A tryptophan on one of the helices of the target, an MmcQ/YjbR family DNA-binding protein from Coprobacillus cateniformis, is the landmark of the site addressed here by a nanobody. All structures, and all effects on binding, are predicted by computation rather than measured.

Target: MKTRQEIITYCLTYQNVYEDYPFSDTNWTCMRHHENHKIFAWIFERNGSIWVNVKGTKGWLDFFREKYKSVVPGYHLSKEHWNSIILDGTVDPKDIEIMIQESYDITLVKRKRK

Starting nanobody: QVKLEESGGGSVQTGGSLRLTCAASGRTSSIYITGWFRQAPGKEREFVSGIQLSDGDKGYADSVKGRFTISRDNAKNTVDLQMNSLKPEDTAIYYCAAKAYDYSSGYRSYKDYWGQGTQVTVSS

Predicted starting complex, target first:
Amino acid sequence: MKTRQEIITYCLTYQNVYEDYPFSDTNWTCMRHHENHKIFAWIFERNGSIWVNVKGTKGWLDFFREKYKSVVPGYHLSKEHWNSIILDGTVDPKDIEIMIQESYDITLVKRKRK
Amino acid sequence: QVKLEESGGGSVQTGGSLRLTCAASGRTSSIYITGWFRQAPGKEREFVSGIQLSDGDKGYADSVKGRFTISRDNAKNTVDLQMNSLKPEDTAIYYCAAKAYDYSSGYRSYKDYWGQGTQVTVSS
């Protein structure tokens, strides 16, 4: 996974999601839930690579930052809640999918269940 | 689907050691990361250490690097945290947590599973 279209295509495999362009600058693709319209992935080009911003739990965000030099604190987002994945071929695609899936799950509106 | 049980907590003096064990049961083949978190009174729960089970890669919070070691035993479905050179600020409830695939919602998702916690108390 290295291209914008590969990431968009992967994100569209999730249930009840859509691609959106919230700015006139179409470099900024966001993937949203239909249910609550929250963004679970930002996809953009920076410095010759595609970047993907994903939300995560603070401790698990730190795990992936330590594992990969190409996983860094979220660009233009809360560093406590977001990572940026730089798609330069050094991040295992399985881990990219894991990070996107976590972002998808935690950005759904969650109701207390017992 | 996944149950986690911590053991090995207790009281120890500053400089002492403890070994925590997280035993997983249920659909343990769905777990891809297991980790330890801790929560001291009046503080938010914080990451301590984690291990990715597929490749054995490990992570540590800066506050515990060099003192704590995470390890796993796939045959026993356990993940251990060896805690050395303990300090009073390590006093907390320690929780085992796992990230695992969950198919109960009719689609592939990931869920966090948590143990009930084990108390670690480090006295002066």

Numbering is sequential along each chain, not by an antibody scheme. The target's Trp60, Phe63 and Phe64 form an aromatic patch, with Lys67 nearby and a second helix running from Lys94 to Leu108. Each step mutates the baseline, the best design so far. Mutated residues are always the binder's, and the partners they touch are the target's.

Step 1 combines Q52L, Y107L and Y110R. In CDR2, Gln52 hydrogen-bonds to Lys67 and Asp95; in CDR3, Tyr107 rests on Tyr104, while Tyr110 lies against Ile98 and Gln101 and bonds through its backbone to Asp105. The design ranks lower and is dropped. It yields no reliable complex, so the cause cannot be traced.

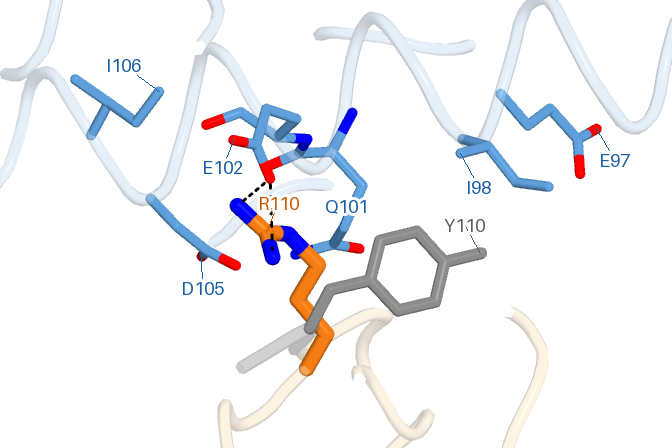
Y110R near the target's Ile98, Gln101 and Asp105, with the old side chain gray, the new one orange and target residues blue. Dashes in these pictures mark polar contacts in a single prediction; the text counts only contacts that most of the models share.

Step 2, Y107G, removes the ring that rests on Tyr104. The change is predicted to be harmless, and the baseline stays. Glycine makes no lasting contact, suggesting that the ring contributes little or that new hydrogen bonds from the binder's Tyr32 and Asp112 compensate.

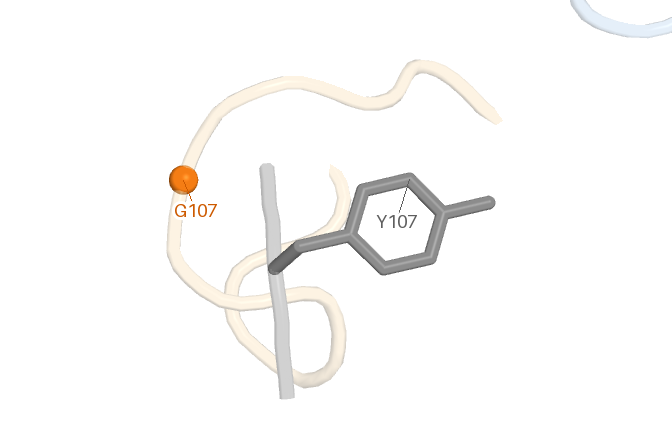
Y107G, with the old binder overlaid on the new pose and no target residue close enough to draw.

Step 3 brings Q52F, K58E and Y107F. Gln52 bonds to Lys67 and Asp95, CDR2's Lys58 grazes Phe63, and Tyr107 meets Tyr104. The predicted effect is negative, and the set is discarded. The binder's placement is too uncertain to interpret.

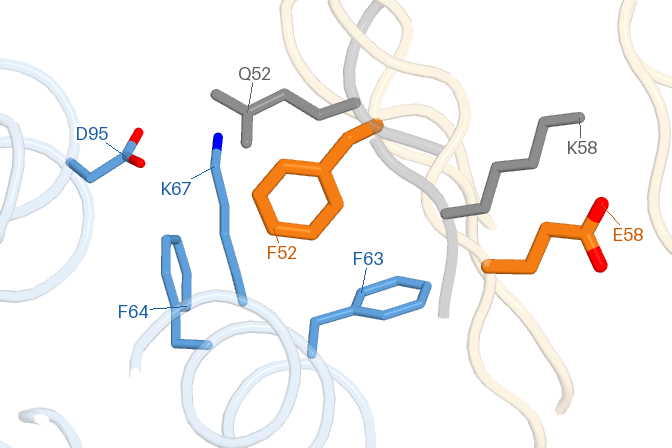
Q52F and K58E with the target's Phe63, Phe64, Lys67 and Asp95.

Step 4 makes K58A alone, shortening the lysine that grazes Phe63. The variant is expected to be a weaker binder and is not kept. No trustworthy complex emerges, and so faint an original contact does not explain the loss.

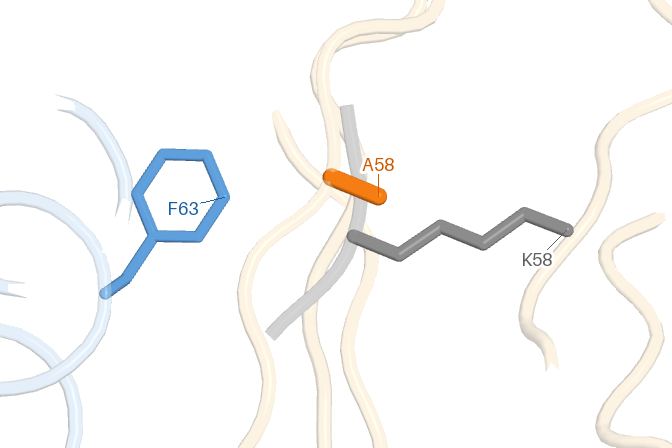
K58A beside the target's Phe63.

Step 5 is Y110L, at the tyrosine lying on Ile98 and Gln101. The modelled interaction gets much stronger, and this becomes the baseline. Leucine keeps those contacts and the backbone bond to Asp105 and adds Glu102, while the binder's Tyr32 bonds to Asp95 and its Tyr101 reaches Ile98. A compact, branched side chain probably fits this helix face better than a ring.

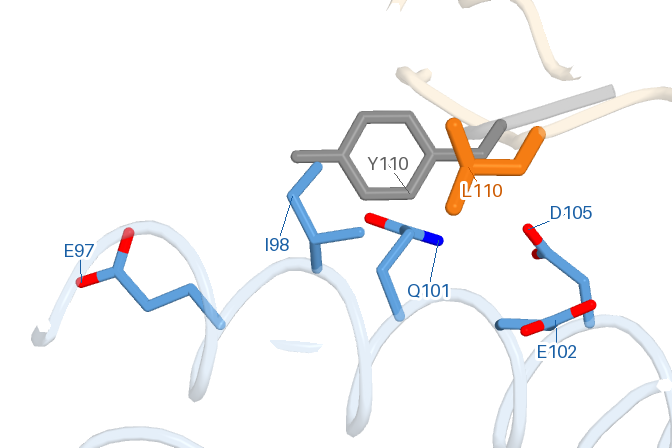
Y110L against the target's Ile98, Gln101, Glu102 and Asp105.

Step 6 introduces Q52Y, K99M and D112F. Gln52 now touches Phe63 besides its polar partners; in CDR3, Lys99 leans on Trp60 and pairs with Glu102, and Asp112 sits near that like-charged glutamate. The combination is predicted to be harmful and is rejected. Tyr52 presses on Phe63, Lys67 and Asp95, Met99 on Trp60 and Ile98, and Phe112 on Glu102. Lost salt bridges, including that from the binder's Asp55 to Lys67, may outweigh the added packing.

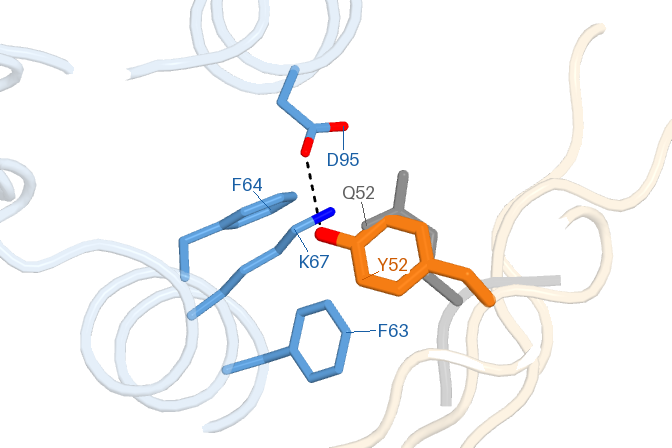
Q52Y among the target's Phe63, Phe64, Lys67 and Asp95.

Step 7 applies Q52S, R108N and S109G. Gln52 bonds to Lys67 and Asp95, Arg108 bonds through its backbone to Gln101, and Ser109 brushes Gln101 and Asp105. The design ranks lower, leaving the baseline in place. Asn108 retains the backbone bond, but Ser52 and Gly109 hardly reach the target, so contact may be lost with nothing gained.

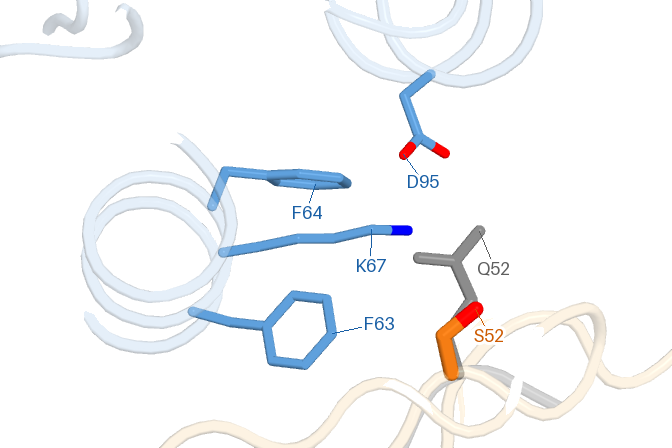
Q52S with the target's Phe63, Lys67 and Asp95.

Step 8 joins Y32L and T34V in CDR1 with Y107R. Tyr32 bonds to Asp95 and covers Ile98, Thr34 skims Trp60, and Tyr107 now only skims Gln15 and Leu108. The predicted effect is positive, and all three are carried forward. Leu32 stays on Ile98, Val34 and Arg107 touch only lightly, and the binder's Asp112 settles against Trp60. Aliphatic groups may suit these nonpolar partners, though no mutation can be credited alone.

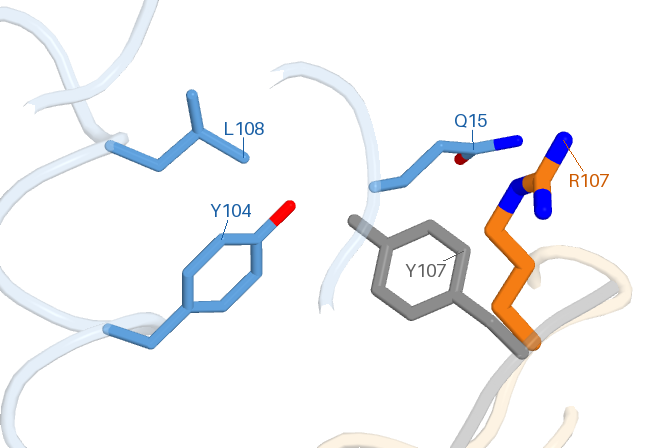
Y107R near the target's Gln15, Tyr104 and Leu108.

Step 9 consists of L32F, S54E and S109G. Leu32 rests on Ile98, CDR2's Ser54 has no stable partner, and Ser109 brushes Gln101 and Asp105. The modelled interaction gets weaker, so the set is dropped. Phe32 keeps Ile98 and Glu54 pairs with Lys94, but the binder's Asp112 leaves Trp60, which may cost more than the salt bridge brings.

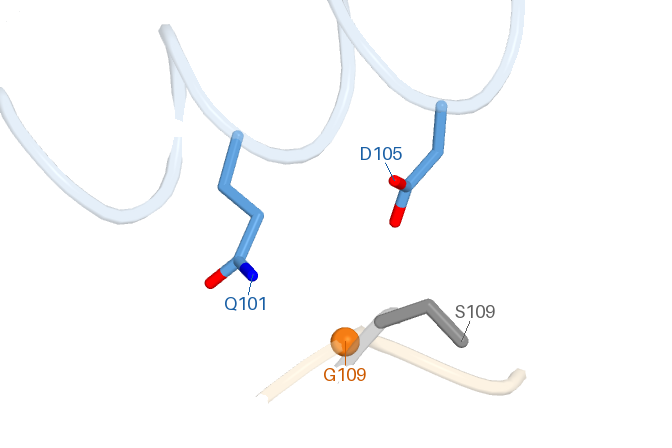
S109G beside the target's Gln101 and Asp105.

Step 10, I33P, alters the CDR1 residue spanning Trp60, Phe63 and Phe64. It is predicted to be very harmful and is not adopted. Proline misses Phe64, and the binder's Gln52 and Asp57 lose their polar bonds to Lys67. It probably both underfills the aromatic patch and distorts the loop.

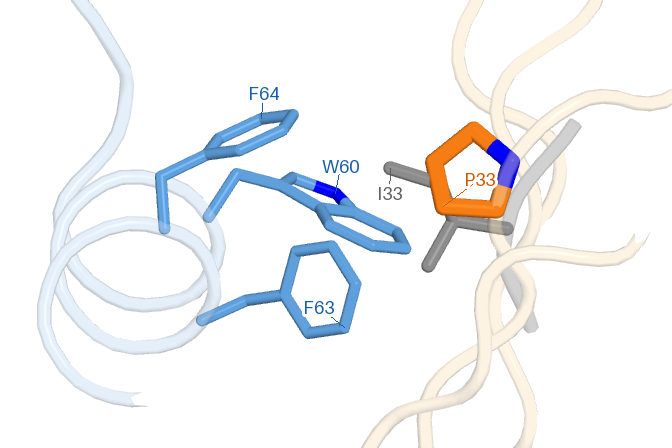
I33P against the target's Trp60, Phe63 and Phe64.

Step 11, D57E, lengthens a CDR2 residue that lies against Lys67 and pairs with its charge. The ranking is essentially unchanged, as is the baseline. Glutamate keeps the contact without the salt bridge, suggesting that this pairing is worth little.

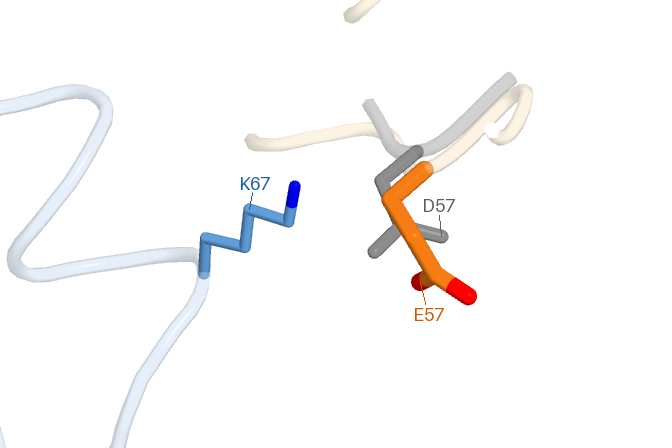
D57E beside the target's Lys67.

Step 12 groups S54W, D57E and D112W. Ser54 is free, Asp57 pairs with Lys67, and Asp112 touches and hydrogen-bonds to Trp60. A much weaker binder is expected, and it is discarded. No dependable complex forms; since D57E alone is neutral, suspicion falls on one or both bulky tryptophans.

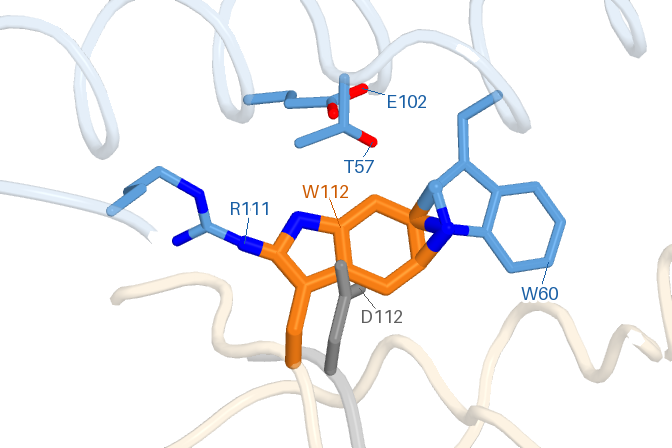
D112W near the target's Thr57, Trp60 and Glu102.

Step 13, G50I, adds a side chain where CDR2 just brushes Phe63. The design ranks far lower and is rejected. Isoleucine reaches Trp60 and Phe63, but the binder's Ile33 loses Phe63 and its Phe47 loses Asp62. The glycine probably leaves room that the aromatic patch needs.

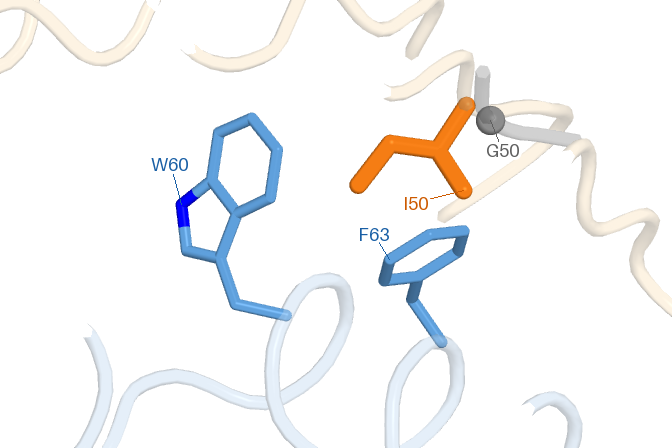
G50I with the target's Trp60 and Phe63.

Step 14 makes D57M, R107H and S109N. Asp57 pairs with Lys67, Arg107 skims Gln15, and Ser109 brushes Gln101 and Asp105. The predicted effect is neutral, and the baseline stands. Met57 stays against Lys67, while His107 hydrogen-bonds to Gln15 and Asn109 to Asp105. Such peripheral bonds may merely replace bonds to water.

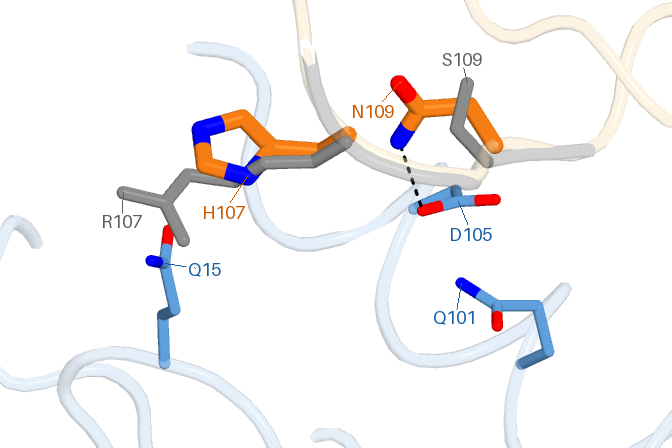
R107H and S109N with the target's Gln15, Gln101 and Asp105.

Step 15 combines L32Y, Q52S and D112N. Leu32 rests on Ile98, Gln52 bonds to Lys67 and Asp95, and Asp112 to Trp60. The modelled interaction gets far weaker, and none is kept. Ser52 gives up its bonds, but Tyr32 regains Asp95 and Asn112 bonds to Thr57, Trp60 and Glu102, so the contacts hardly explain so large a drop.

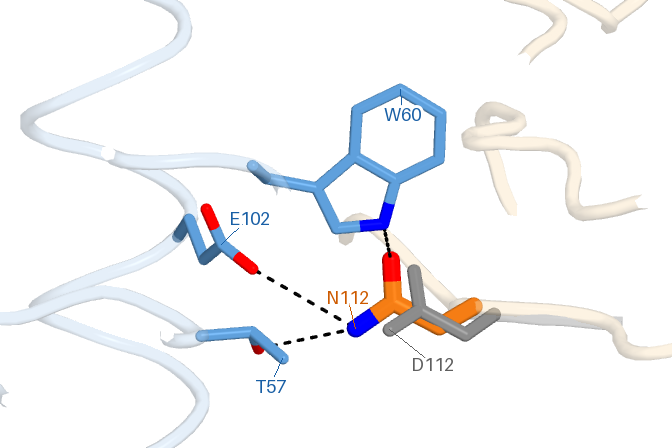
D112N among the target's Thr57, Trp60 and Glu102.

Step 16 introduces G50Q, G59F and R108K. The binder's Gly50 lightly touches Phe63, its Gly59 Phe63 and Glu66, and its Arg108 Gln101. The predicted effect is strongly negative, and the set is dropped. Lys108 stays marginal, while Gln50 pushes against Trp60 and Phe63, and Phe59 against Phe63 and Lys67. The binder's Ile33 loses Phe64, again suggesting crowding.

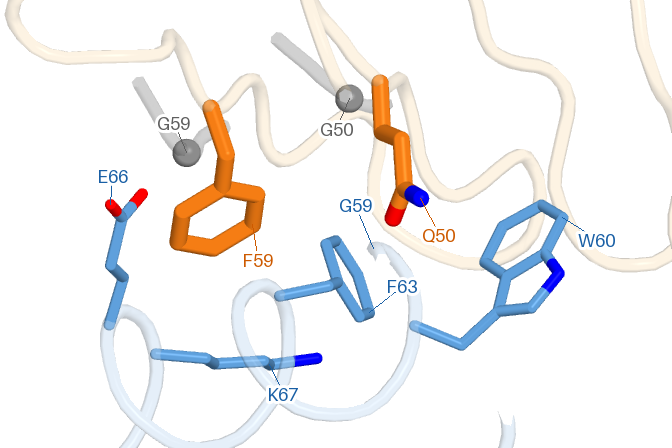
The binder's G59F and G50Q with the target's Trp60, Phe63, Glu66 and Lys67.

Step 17, D57G, removes the side chain paired with Lys67. It is predicted to be helpful and enters the baseline. Glycine only grazes Phe63 and Lys67, while the binder's Arg108 gains a hydrogen bond to Gln101. With the salt bridge apparently dispensable, extra room or flexibility may let the binder seat better.

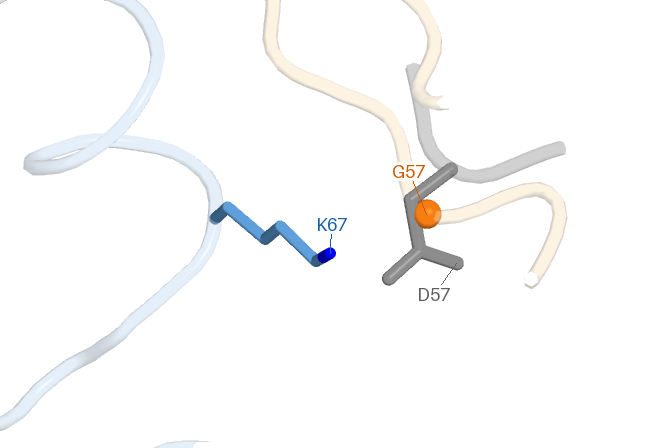
D57G beside the target's Lys67.

Step 18 brings Q52G, K99L and D112T. Gln52 bonds to Lys67 and Asp95, Lys99 leans on Trp60 and pairs with Glu102, and Asp112 bonds to Trp60 close to Glu102. This is expected to be a stronger binder and becomes the baseline. Gly52 merely brushes Phe63, Leu99 and Thr112 hold Trp60, and the binder's Phe47 and Arg107 reach Glu66 and Tyr104, respectively. Uncharged neighbours may suit the tryptophan while ending the repulsion from Glu102, but individual contributions are unresolved.

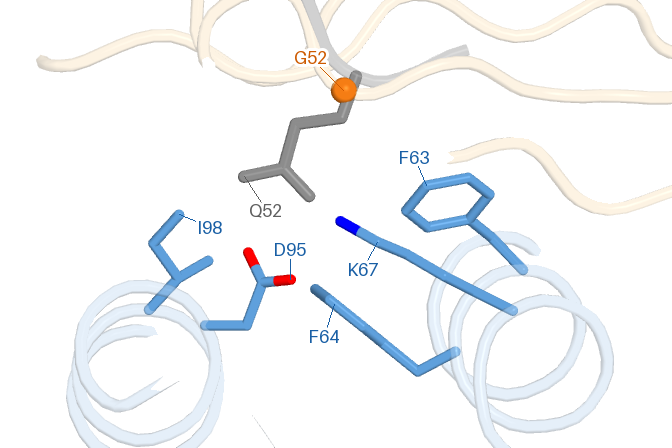
Q52G with the target's Phe63, Phe64, Lys67 and Asp95.

Step 19 applies G50D, G57H and L99A. Gly50 grazes Phe63, Gly57 grazes Phe63 and Lys67, and Leu99 rests on Trp60. The design ranks far lower and is rejected. The binder docks differently, with Asp50 paired to Lys67, His57 on Lys94 and Ala99 on Phe63. Filling the glycine spaces while trimming the Trp60 contact plausibly dislodges it.

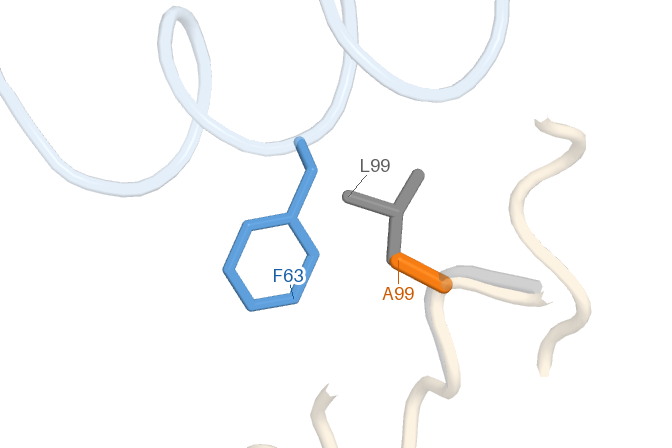
L99A and the target's Phe63, with the old binder overlaid on the new pose.

The best design is that of step 18, carrying Y32L, T34V, Q52G, D57G, K99L, Y107R, Y110L and D112T. It ranks far above the start, and its interface is modelled with confidence.

Final nanobody: QVKLEESGGGSVQTGGSLRLTCAASGRTSSILIVGWFRQAPGKEREFVSGIGLSDGGKGYADSVKGRFTISRDNAKNTVDLQMNSLKPEDTAIYYCAALAYDYSSGRRSLKTYWGQGTQVTVSS

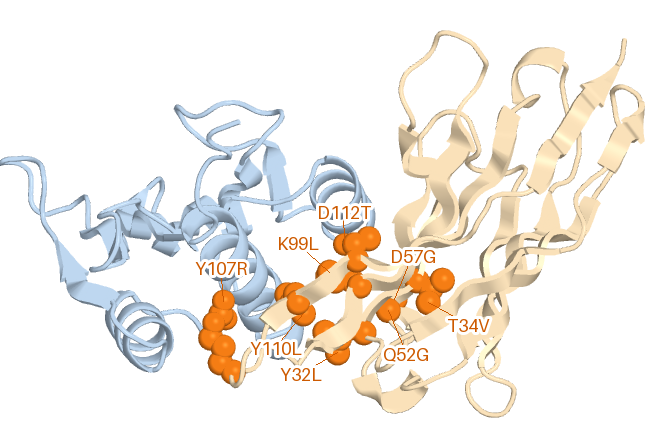
The final complex, with the target pale blue, the binder pale orange and side chains that differ from the start as orange spheres.

The predictions favor a close, largely nonpolar fit around the target's Trp60, Phe63 and Phe64. The binder's Ile33 spans that patch, supported by framework Phe37 and Phe47 and by Ala97, Leu99 and Thr112 around the tryptophan. The target's Ile98 takes leucines from binder positions 32 and 110, the latter being the clearest single gain and also anchoring its backbone to the target's Asp105. Glycine is favored at binder positions 50 and 57, and accompanies a gain at 52. Salt bridges remain from the binder's Asp55, Lys65 and Arg107 to the target's Lys67, Glu66 and Asp105, respectively, but added polar bonds do not reliably help. The predictions disfavor proline at binder position 33, added side chains at 50 and replacement of the binder's Lys58, and, on evidence from combinations only, aromatic rings at 52 or 112.